Fitting an antibody to the HicA toxin

How does an antibody grip a surface where positive charges, a negative charge and greasy side chains sit side by side? This site on HicA, a toxin from Bacillota, mixes all three across its strands, loops and helix, so a group that suits one neighbour may repel the next. All structures and outcomes here are computed rather than measured, with each change judged by how a predictive model rates the interface.

The target sequence is: MGTCSYRDFITVCTRLGLQQRQSGSRFVWEGVDPKGLYRQVSIHVHAQGRDIPSGTFNKMVKQLGFASEHEFYEFLRKHR

The starting antibody Fv is: VH: EVQLQQSGPELVQPGASVKISCKTSGYNFLSLFIHWVKQSHGKSLEWIGGINAYKGITSYKQSFKDKATLTVDKSSSTAYMELNSLTSEDSAVYYCATNNWGYWGQGTLVTVSA VL: DILLTQSPAILSVSPGERVSFSCRASQSVIDNLHWFQQRINGSPRLLIEYADDLQSGIPSRFSGSGSGTDFTLTINSVESEDIADYYCQQTLNHPVTFGSGTKLEIK

The predicted pose of the binder on its target:
């Protein structure tokens, strides 16, 4: 089980083709992913640089269309 | 002031097609993702799909993939939704909305009747 | 598709009363749950984004709470202008879905 910062998560969102906007206390990534699915994911503005709790991370990974955390990390490594 | 101005009501026969426009103003059109939503009388809101105004990339709810076609005209800052092969089940008010859901068009009533 | 169940279907209250609207998701939407007001013959109006972020121009008597699957919209002291239908919406999981709505009536 690896660790993932909110910053790394943002990098993956960007590489998936999602676009960032700010909404109050949040950064929001939204758009159409490579599978043609509309996605909208957010983090709090002050969360950058912190590690994502493992349960929350697993859910967010699946919502972005990855089958597993391993698939997420492989994508991150390829597109960093 | 961001505004989304939709085309007027449509009364059409079954089997016809309609094309609804959503003209935007007061914002950078190319930064928008435009959502389209159906509301049948007495029923909740149903997401149809959306379109990235810059790239033209679309996403549809599966049930609307063969019913609706979303396009944009960048030069007029206008998004369009075409509904084909209309039946009475397509009678509804249709809305466009911005990516943050904070701005909505006024709605376009489509009535399909014999 | 994520089902959003709103209860009750109709709320009938007197002016000045506190009222709460319930929205339950069939699976976790984390905090990607938003609330809309729709007055008769009007377009939907965004009230609350991401469970609890009150939108600019919305009266402070409105508030939202919850996370995961259970969400609440609250009006501290209902006013006559609040007569409307209220909808929850999730945007985390494709396709975007809306709740069935709750109608607010003022006695």

Numbering runs sequentially along each chain. Antibody residues carry VH or VL, and residues without a chain name belong to HicA. Each mutant is built on and compared with the working design, the best so far.

What happens with VL Asn32Gln + VL His94Leu? VL Asn32 hydrogen-bonds to the backbone of Gln40, while VL His94 rests against Leu37 and bonds to the backbone of Tyr38. Predicted affinity falls sharply, and the model cannot place the antibody reliably. Backbone bonds demand precise geometry, so lengthening one partner and making the other nonpolar may loosen the hold on this stretch.

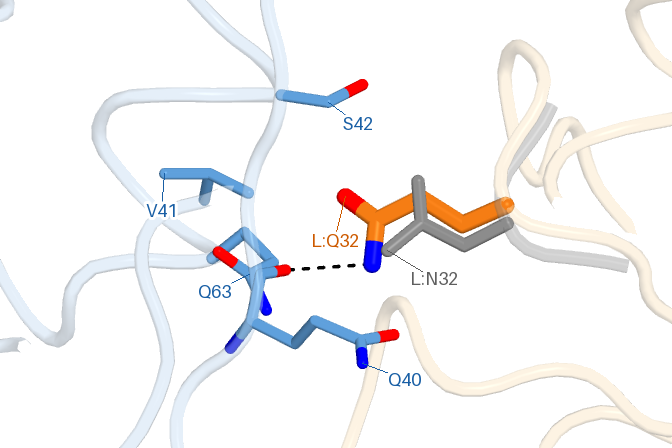
VL Asn32Gln is shown near Gln40, Val41, Ser42 and Gln63, with the old side chain gray, the new one orange and target residues blue. Throughout, dashed lines are the polar contacts of just the one model drawn; only those that persist from model to model count as bonds in the text.

How does VH Phe33Val + VH Asn99Asp + VL Leu92Pro fare? VH Phe33 lies against Val32 and Tyr38, VH Asn99 hydrogen-bonds to Glu30, and VL Leu92 touches Gln63. The predicted effect is strongly negative. With no dependable binding arrangement to inspect, we can only suspect that the aspartate repels Glu30 or that proline distorts its loop.

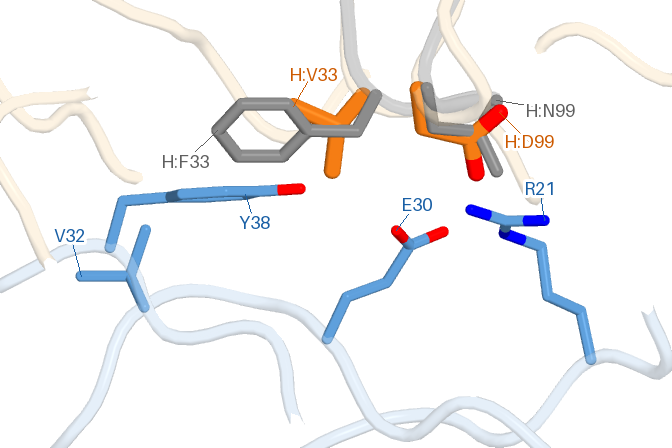
VH Asn99Asp and VH Phe33Val are overlaid on the working design's pose, near Arg21, Glu30, Val32 and Tyr38.

What about VH His35Ile + VL Glu49Tyr? VH His35 contacts Tyr38, and VL Glu49, a framework residue, forms a salt bridge with Arg21 and a hydrogen bond with Ser23. This mutant badly underperforms in silico, again without a trustworthy placement. Tyrosine cannot supply the charge that pairs with Arg21, a plausible cost, though the change beside Tyr38 could matter too.

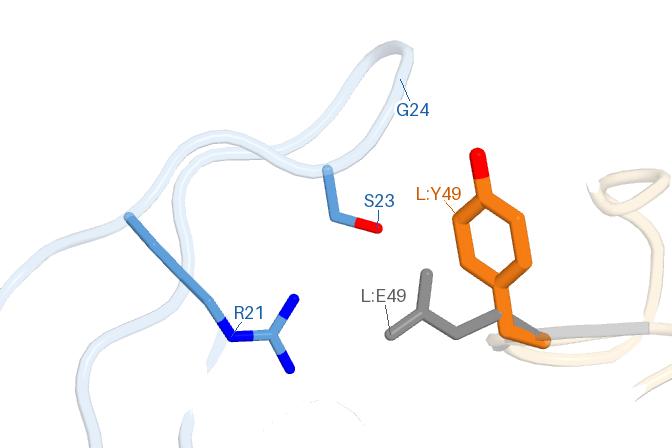
VL Glu49Tyr is overlaid on the working design's pose, near Arg21, Ser23 and Gly24.

Where does VH Ile57Phe + VL Asn32Ile + VL Tyr50Pro lead? VH Ile57 touches Val32, and VL Asn32 holds the Gln40 backbone. VL Tyr50 spreads across Arg26, Val28 and Ser42 and hydrogen-bonds to Gln40. The modelled interface deteriorates, so the starting antibody remains the working design. The phenylalanine only grazes Val32, the isoleucine lies along Gln40, Val41 and Ser42 without the bond, and the proline reaches just Arg26. VL Glu49 gains bonds to Gln40 and the Ser23 backbone but comes close to the like-charged Glu30. Losing the tyrosine's broad coverage probably contributes.

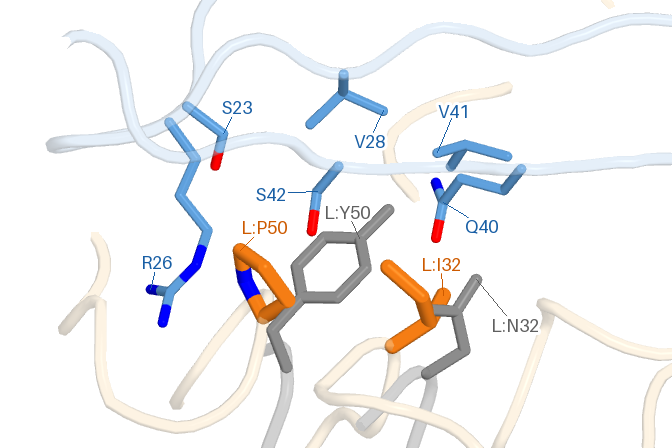
VL Tyr50Pro and VL Asn32Ile are shown with Ser23, Arg26, Val28, Gln40, Val41 and Ser42.

What does VH Asn99Ser + VH Asn100Ser do? In the third VH binding loop, the first asparagine bonds to Glu30 and the second leans against Arg21. Predicted affinity rises, and this mutant becomes the working design. VH Ser99 makes a backbone hydrogen bond with Arg21, while VH Ser100 makes backbone bonds with Arg21 and Glu30 and a side-chain bond with Arg21. Nearby, VH His35 now bonds to Glu30. Smaller side chains may let the loop's backbone approach the charged pair.

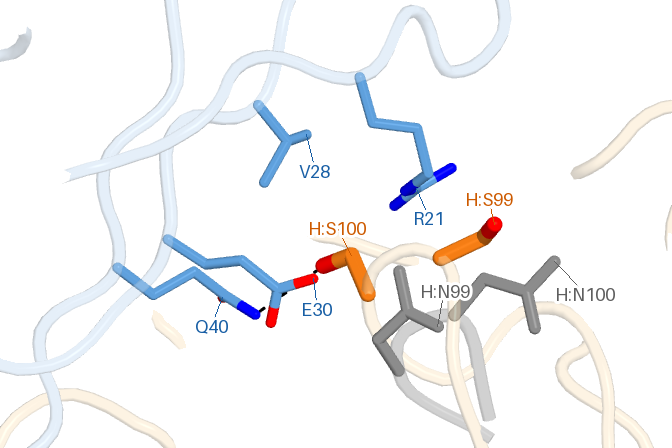
VH Asn99Ser and VH Asn100Ser are shown with Arg21, Val28, Glu30 and Gln40.

What should we expect of VH Phe33Val + VL Gln55Glu? VH Phe33 now covers Glu30, Gly31, Val32 and Tyr38, and VL Gln55 hydrogen-bonds to Ser23. Predicted affinity is lower. The valine keeps its neighbours except Val32, and the glutamate merely brushes Ser23. The bond from VH His35 to Glu30 disappears, as does the backbone bond from VH Ser100 to Arg21. Ser23 may prefer a neutral amide here, but this pair cannot tell us which swap is responsible.

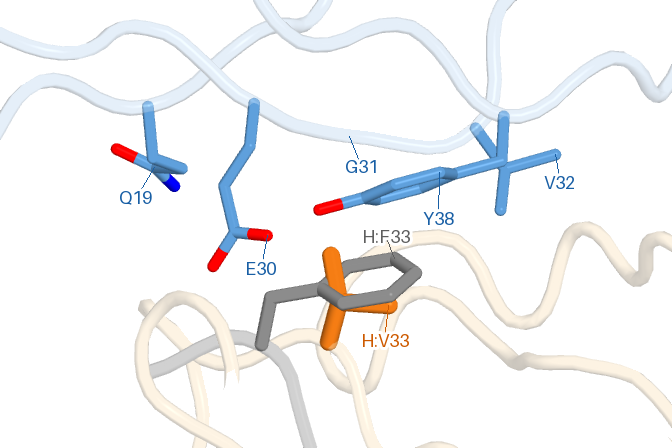
VH Phe33Val is shown with Gln19, Glu30, Gly31, Val32 and Tyr38.

How about VH Phe33Ile + VH Asn52His + VL Thr91Gln? VH Phe33 covers the same patch, VH Asn52 bonds to Gln19, and VL Thr91 sits against Tyr38 and Gln40, bonding to the latter. The modelled interface deteriorates severely. The isoleucine retains Gly31 and Tyr38, the histidine still bonds to Gln19, and the glutamine bonds to both Tyr38 and Gln40. Other new bonds appear, while both VH serines lose their backbone bonds to Arg21 and VH His35 releases Glu30. These exchanges do not readily explain so large a drop.

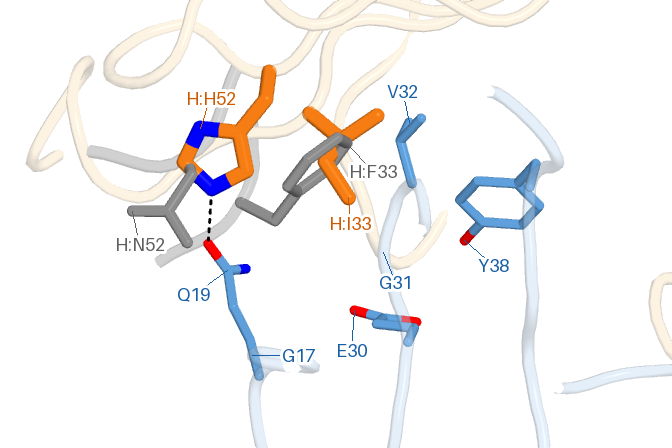
VH Phe33Ile and VH Asn52His are shown with Gly17, Gln19, Glu30, Gly31, Val32 and Tyr38.

What follows from VH Ser31Gly + VL Ile30Leu? VH Ser31 has a backbone hydrogen bond with Gln19, and VL Ile30 rests against the helical Lys59 and Lys62. Predicted affinity is essentially unchanged, and the working design stays. The glycine only skims Gln19, and the leucine lightly touches both lysines and Gln63. These contacts apparently tolerate some loosening.

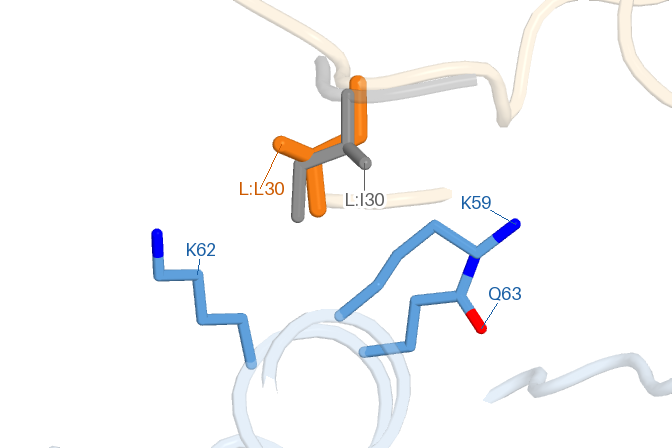
VL Ile30Leu is shown with Lys59, Lys62 and Gln63.

How does VH Ile57Val + VH Ser100Asp + VL Asp53Gln compare? VH Ile57 touches Val32, VH Ser100 bonds to Arg21 and Glu30, and VL Asp53 forms a salt bridge with Arg26. The predicted effect is negative. The valine keeps its contact, but the glutamine hardly reaches Arg26, and the new aspartate lies against Arg21 without the serine's bonds. VH His35 and VL Gln55 also lose their bonds to Glu30 and Ser23. An acid beside an arginine looks attractive, yet neighbouring Glu30 may repel it, and the lost salt bridge could add to the cost.

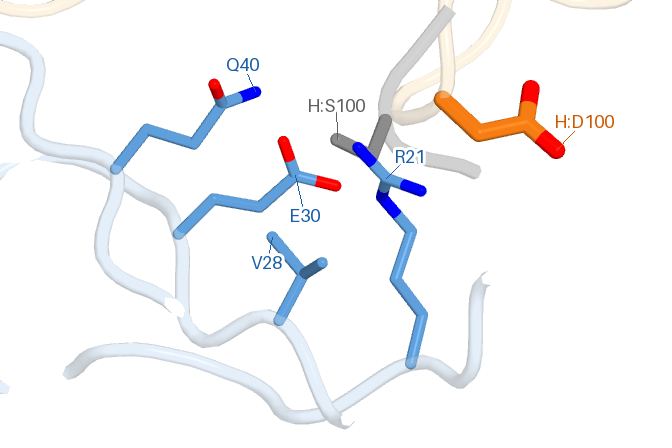
VH Ser100Asp is shown with Arg21, Val28, Glu30 and Gln40.

What comes of VL Ile30Asp + VL Val96Phe? VL Ile30 contacts Lys59 and Lys62, and VL Val96 contacts Tyr38. The mutant underperforms in silico. The aspartate touches only Lys59 and forms no salt bridge. The phenylalanine still meets Tyr38, but VH Phe33, VH His35 and VH Ser59 lose contacts with Gly31, Glu30 and Val32, respectively. Perhaps the larger ring crowds the space around Tyr38 and displaces VH.

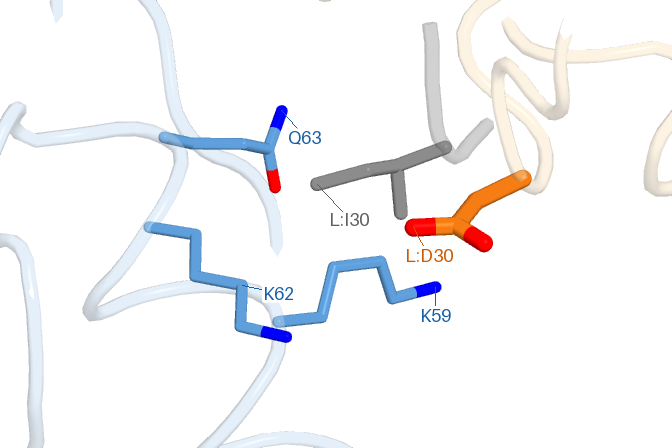
VL Ile30Asp is shown with Lys59, Lys62 and Gln63.

And VH Asn52Lys + VH Ser100Asp + VL Ile30Trp? The original residues bond to Gln19, bond to Arg21 and Glu30, and touch the helical lysines, respectively. Predicted affinity falls. The new lysine keeps the Gln19 bond, while the tryptophan leaves Lys59 and Lys62 for Met60. The aspartate again touches Arg21 without bonding, and VH Ser99 and VH His35 lose their bonds to Arg21 and Glu30. The repetition suggests an acid fits poorly here, although it is never tested alone.

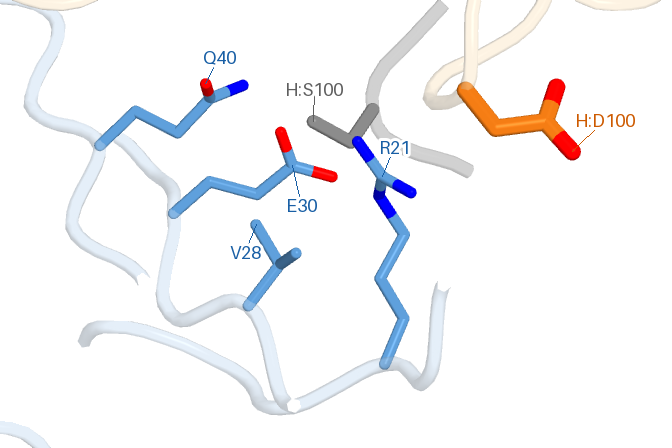
VH Ser100Asp is drawn among Arg21, Val28, Glu30 and Gln40.

What would VH Ser100Gln + VL Tyr50Leu bring? VH Ser100 engages Arg21 and Glu30, while VL Tyr50 covers Arg26, Val28, Gln40 and Ser42 and bonds to Gln40. Predicted affinity comes out lower. The glutamine is well connected, bonding to Arg21, Ser23 and Glu30, although VH Ser99 and VL Gln55 lose their bonds to Arg21 and Ser23. The leucine, like the earlier proline, reaches only Arg26. That shared pattern suggests this face needs the tyrosine's ring and hydroxyl.

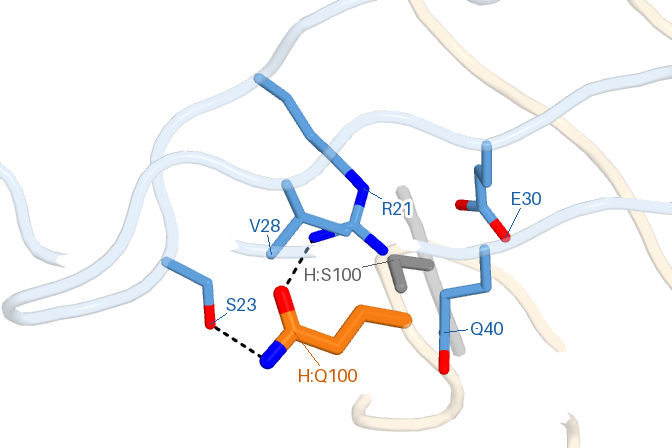
VH Ser100Gln is shown with Arg21, Ser23, Val28, Glu30 and Gln40.

How does VH Phe33Val + VH Trp101Phe turn out? VH Phe33 spans Glu30 through Val32 and Tyr38, whereas VH Trp101 only brushes Tyr38 and Gln40. The modelled interface improves, and both swaps enter the working design. The valine touches Gly31 and Tyr38, and the new phenylalanine grazes Tyr38. The serines' backbone bonds to Arg21 vanish, along with the bond from VH His35 to Glu30, so the contacts do not explain the gain. Smaller side chains might ease crowding, but the same valine appeared in mutants that fared worse, so its companions evidently matter.

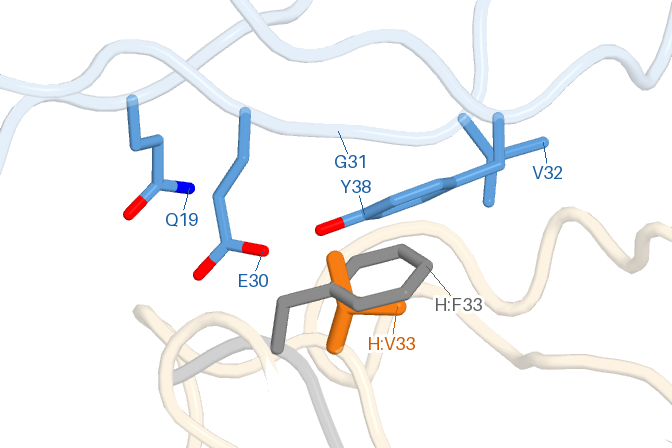
VH Phe33Val is drawn among Gln19, Glu30, Gly31, Val32 and Tyr38.

What do we get from VH Ser31Lys + VH Ile51Lys + VH Tyr54Asp? VH Ser31 now scarcely touches Gln19, and the other two make no consistent contact with HicA. The mutant outperforms the working design in silico and replaces it. VH Lys31 lies against Gln19, VH Lys51 skims Val32, and VH Asp54 still has no regular partner. VH Ser99 regains its backbone bond with Arg21. The lysine's longer reach toward Gln19 may help, as may a shift in loop shape, but no swap can be credited alone.

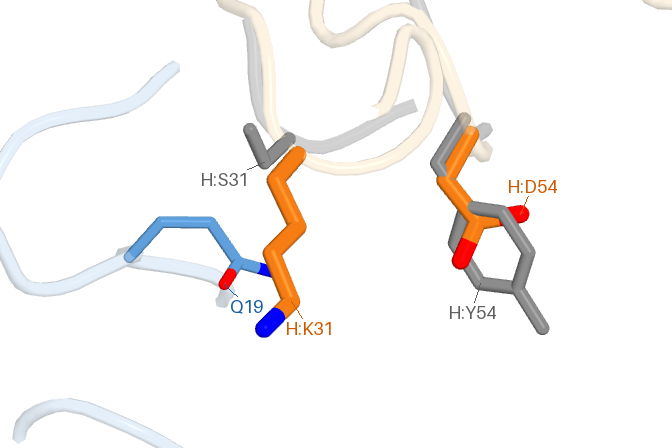
VH Ser31Lys and VH Tyr54Asp are shown with Gln19.

What is the effect of VH Ile57Phe + VL Asp31Tyr? VH Ile57 now rests against Lys35 and Gly36. VL Asp31, initially paired with Arg26, now forms a salt bridge with Lys59 and bonds to Gln63. Predicted affinity falls. The phenylalanine shifts to Val32, Asp33 and Pro34, and the tyrosine touches Gln63 with neither polar interaction. VL Asn32 loses its bond to the Gln40 backbone, VL Asp52 its salt bridge with Arg26, and VL Thr91 its contact with Tyr38. Removing the charge may unsettle this side of VL, though the bulkier VH residue could share the blame.

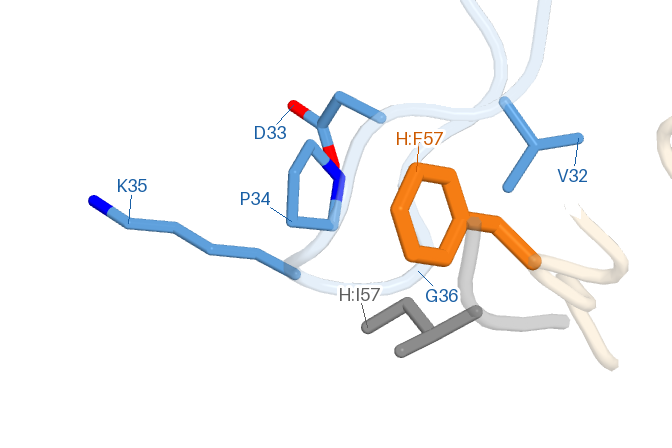
VH Ile57Phe is shown with Val32, Asp33, Pro34, Lys35 and Gly36.

The best design overall therefore carries VH Ser31Lys + VH Phe33Val + VH Ile51Lys + VH Tyr54Asp + VH Asn99Ser + VH Asn100Ser + VH Trp101Phe, with VL unchanged. Its interface is modelled with confidence, and its predicted affinity is far higher than at the start.

Its sequence is: VH: EVQLQQSGPELVQPGASVKISCKTSGYNFLKLVIHWVKQSHGKSLEWIGGKNADKGITSYKQSFKDKATLTVDKSSSTAYMELNSLTSEDSAVYYCATSSFGYWGQGTLVTVSA VL: DILLTQSPAILSVSPGERVSFSCRASQSVIDNLHWFQQRINGSPRLLIEYADDLQSGIPSRFSGSGSGTDFTLTINSVESEDIADYYCQQTLNHPVTFGSGTKLEIK

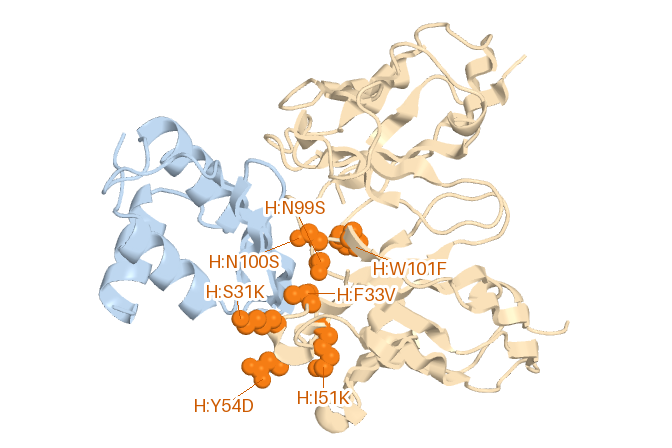
The final complex shows HicA in pale blue and the antibody in pale orange, with side chains that differ from the start as orange spheres.

So what does HicA want from a binder? The predictions favor small, neutral, polar residues at VH positions 99 and 100, facing Arg21 and Glu30. They favor acids where salt bridges actually form: VL Glu49 with Arg21, VL Asp52 with Arg26 and VL Asp31 with Lys59. Around Gln40 they favor hydrogen-bonding partners, notably VL Asn32, VL Thr91 and the broad ring of VL Tyr50. Tyr38 sits among VH Val33, VH His35, VH Trp47 and the compact VL Val96, with VL His94 against neighbouring Leu37. Since swaps were always tested together, the warnings are inferences: the predictions argue against acids close to Glu30, extra bulk at VH position 57 or VL positions 91 and 96, and giving up the VL tyrosine or the established salt bridges.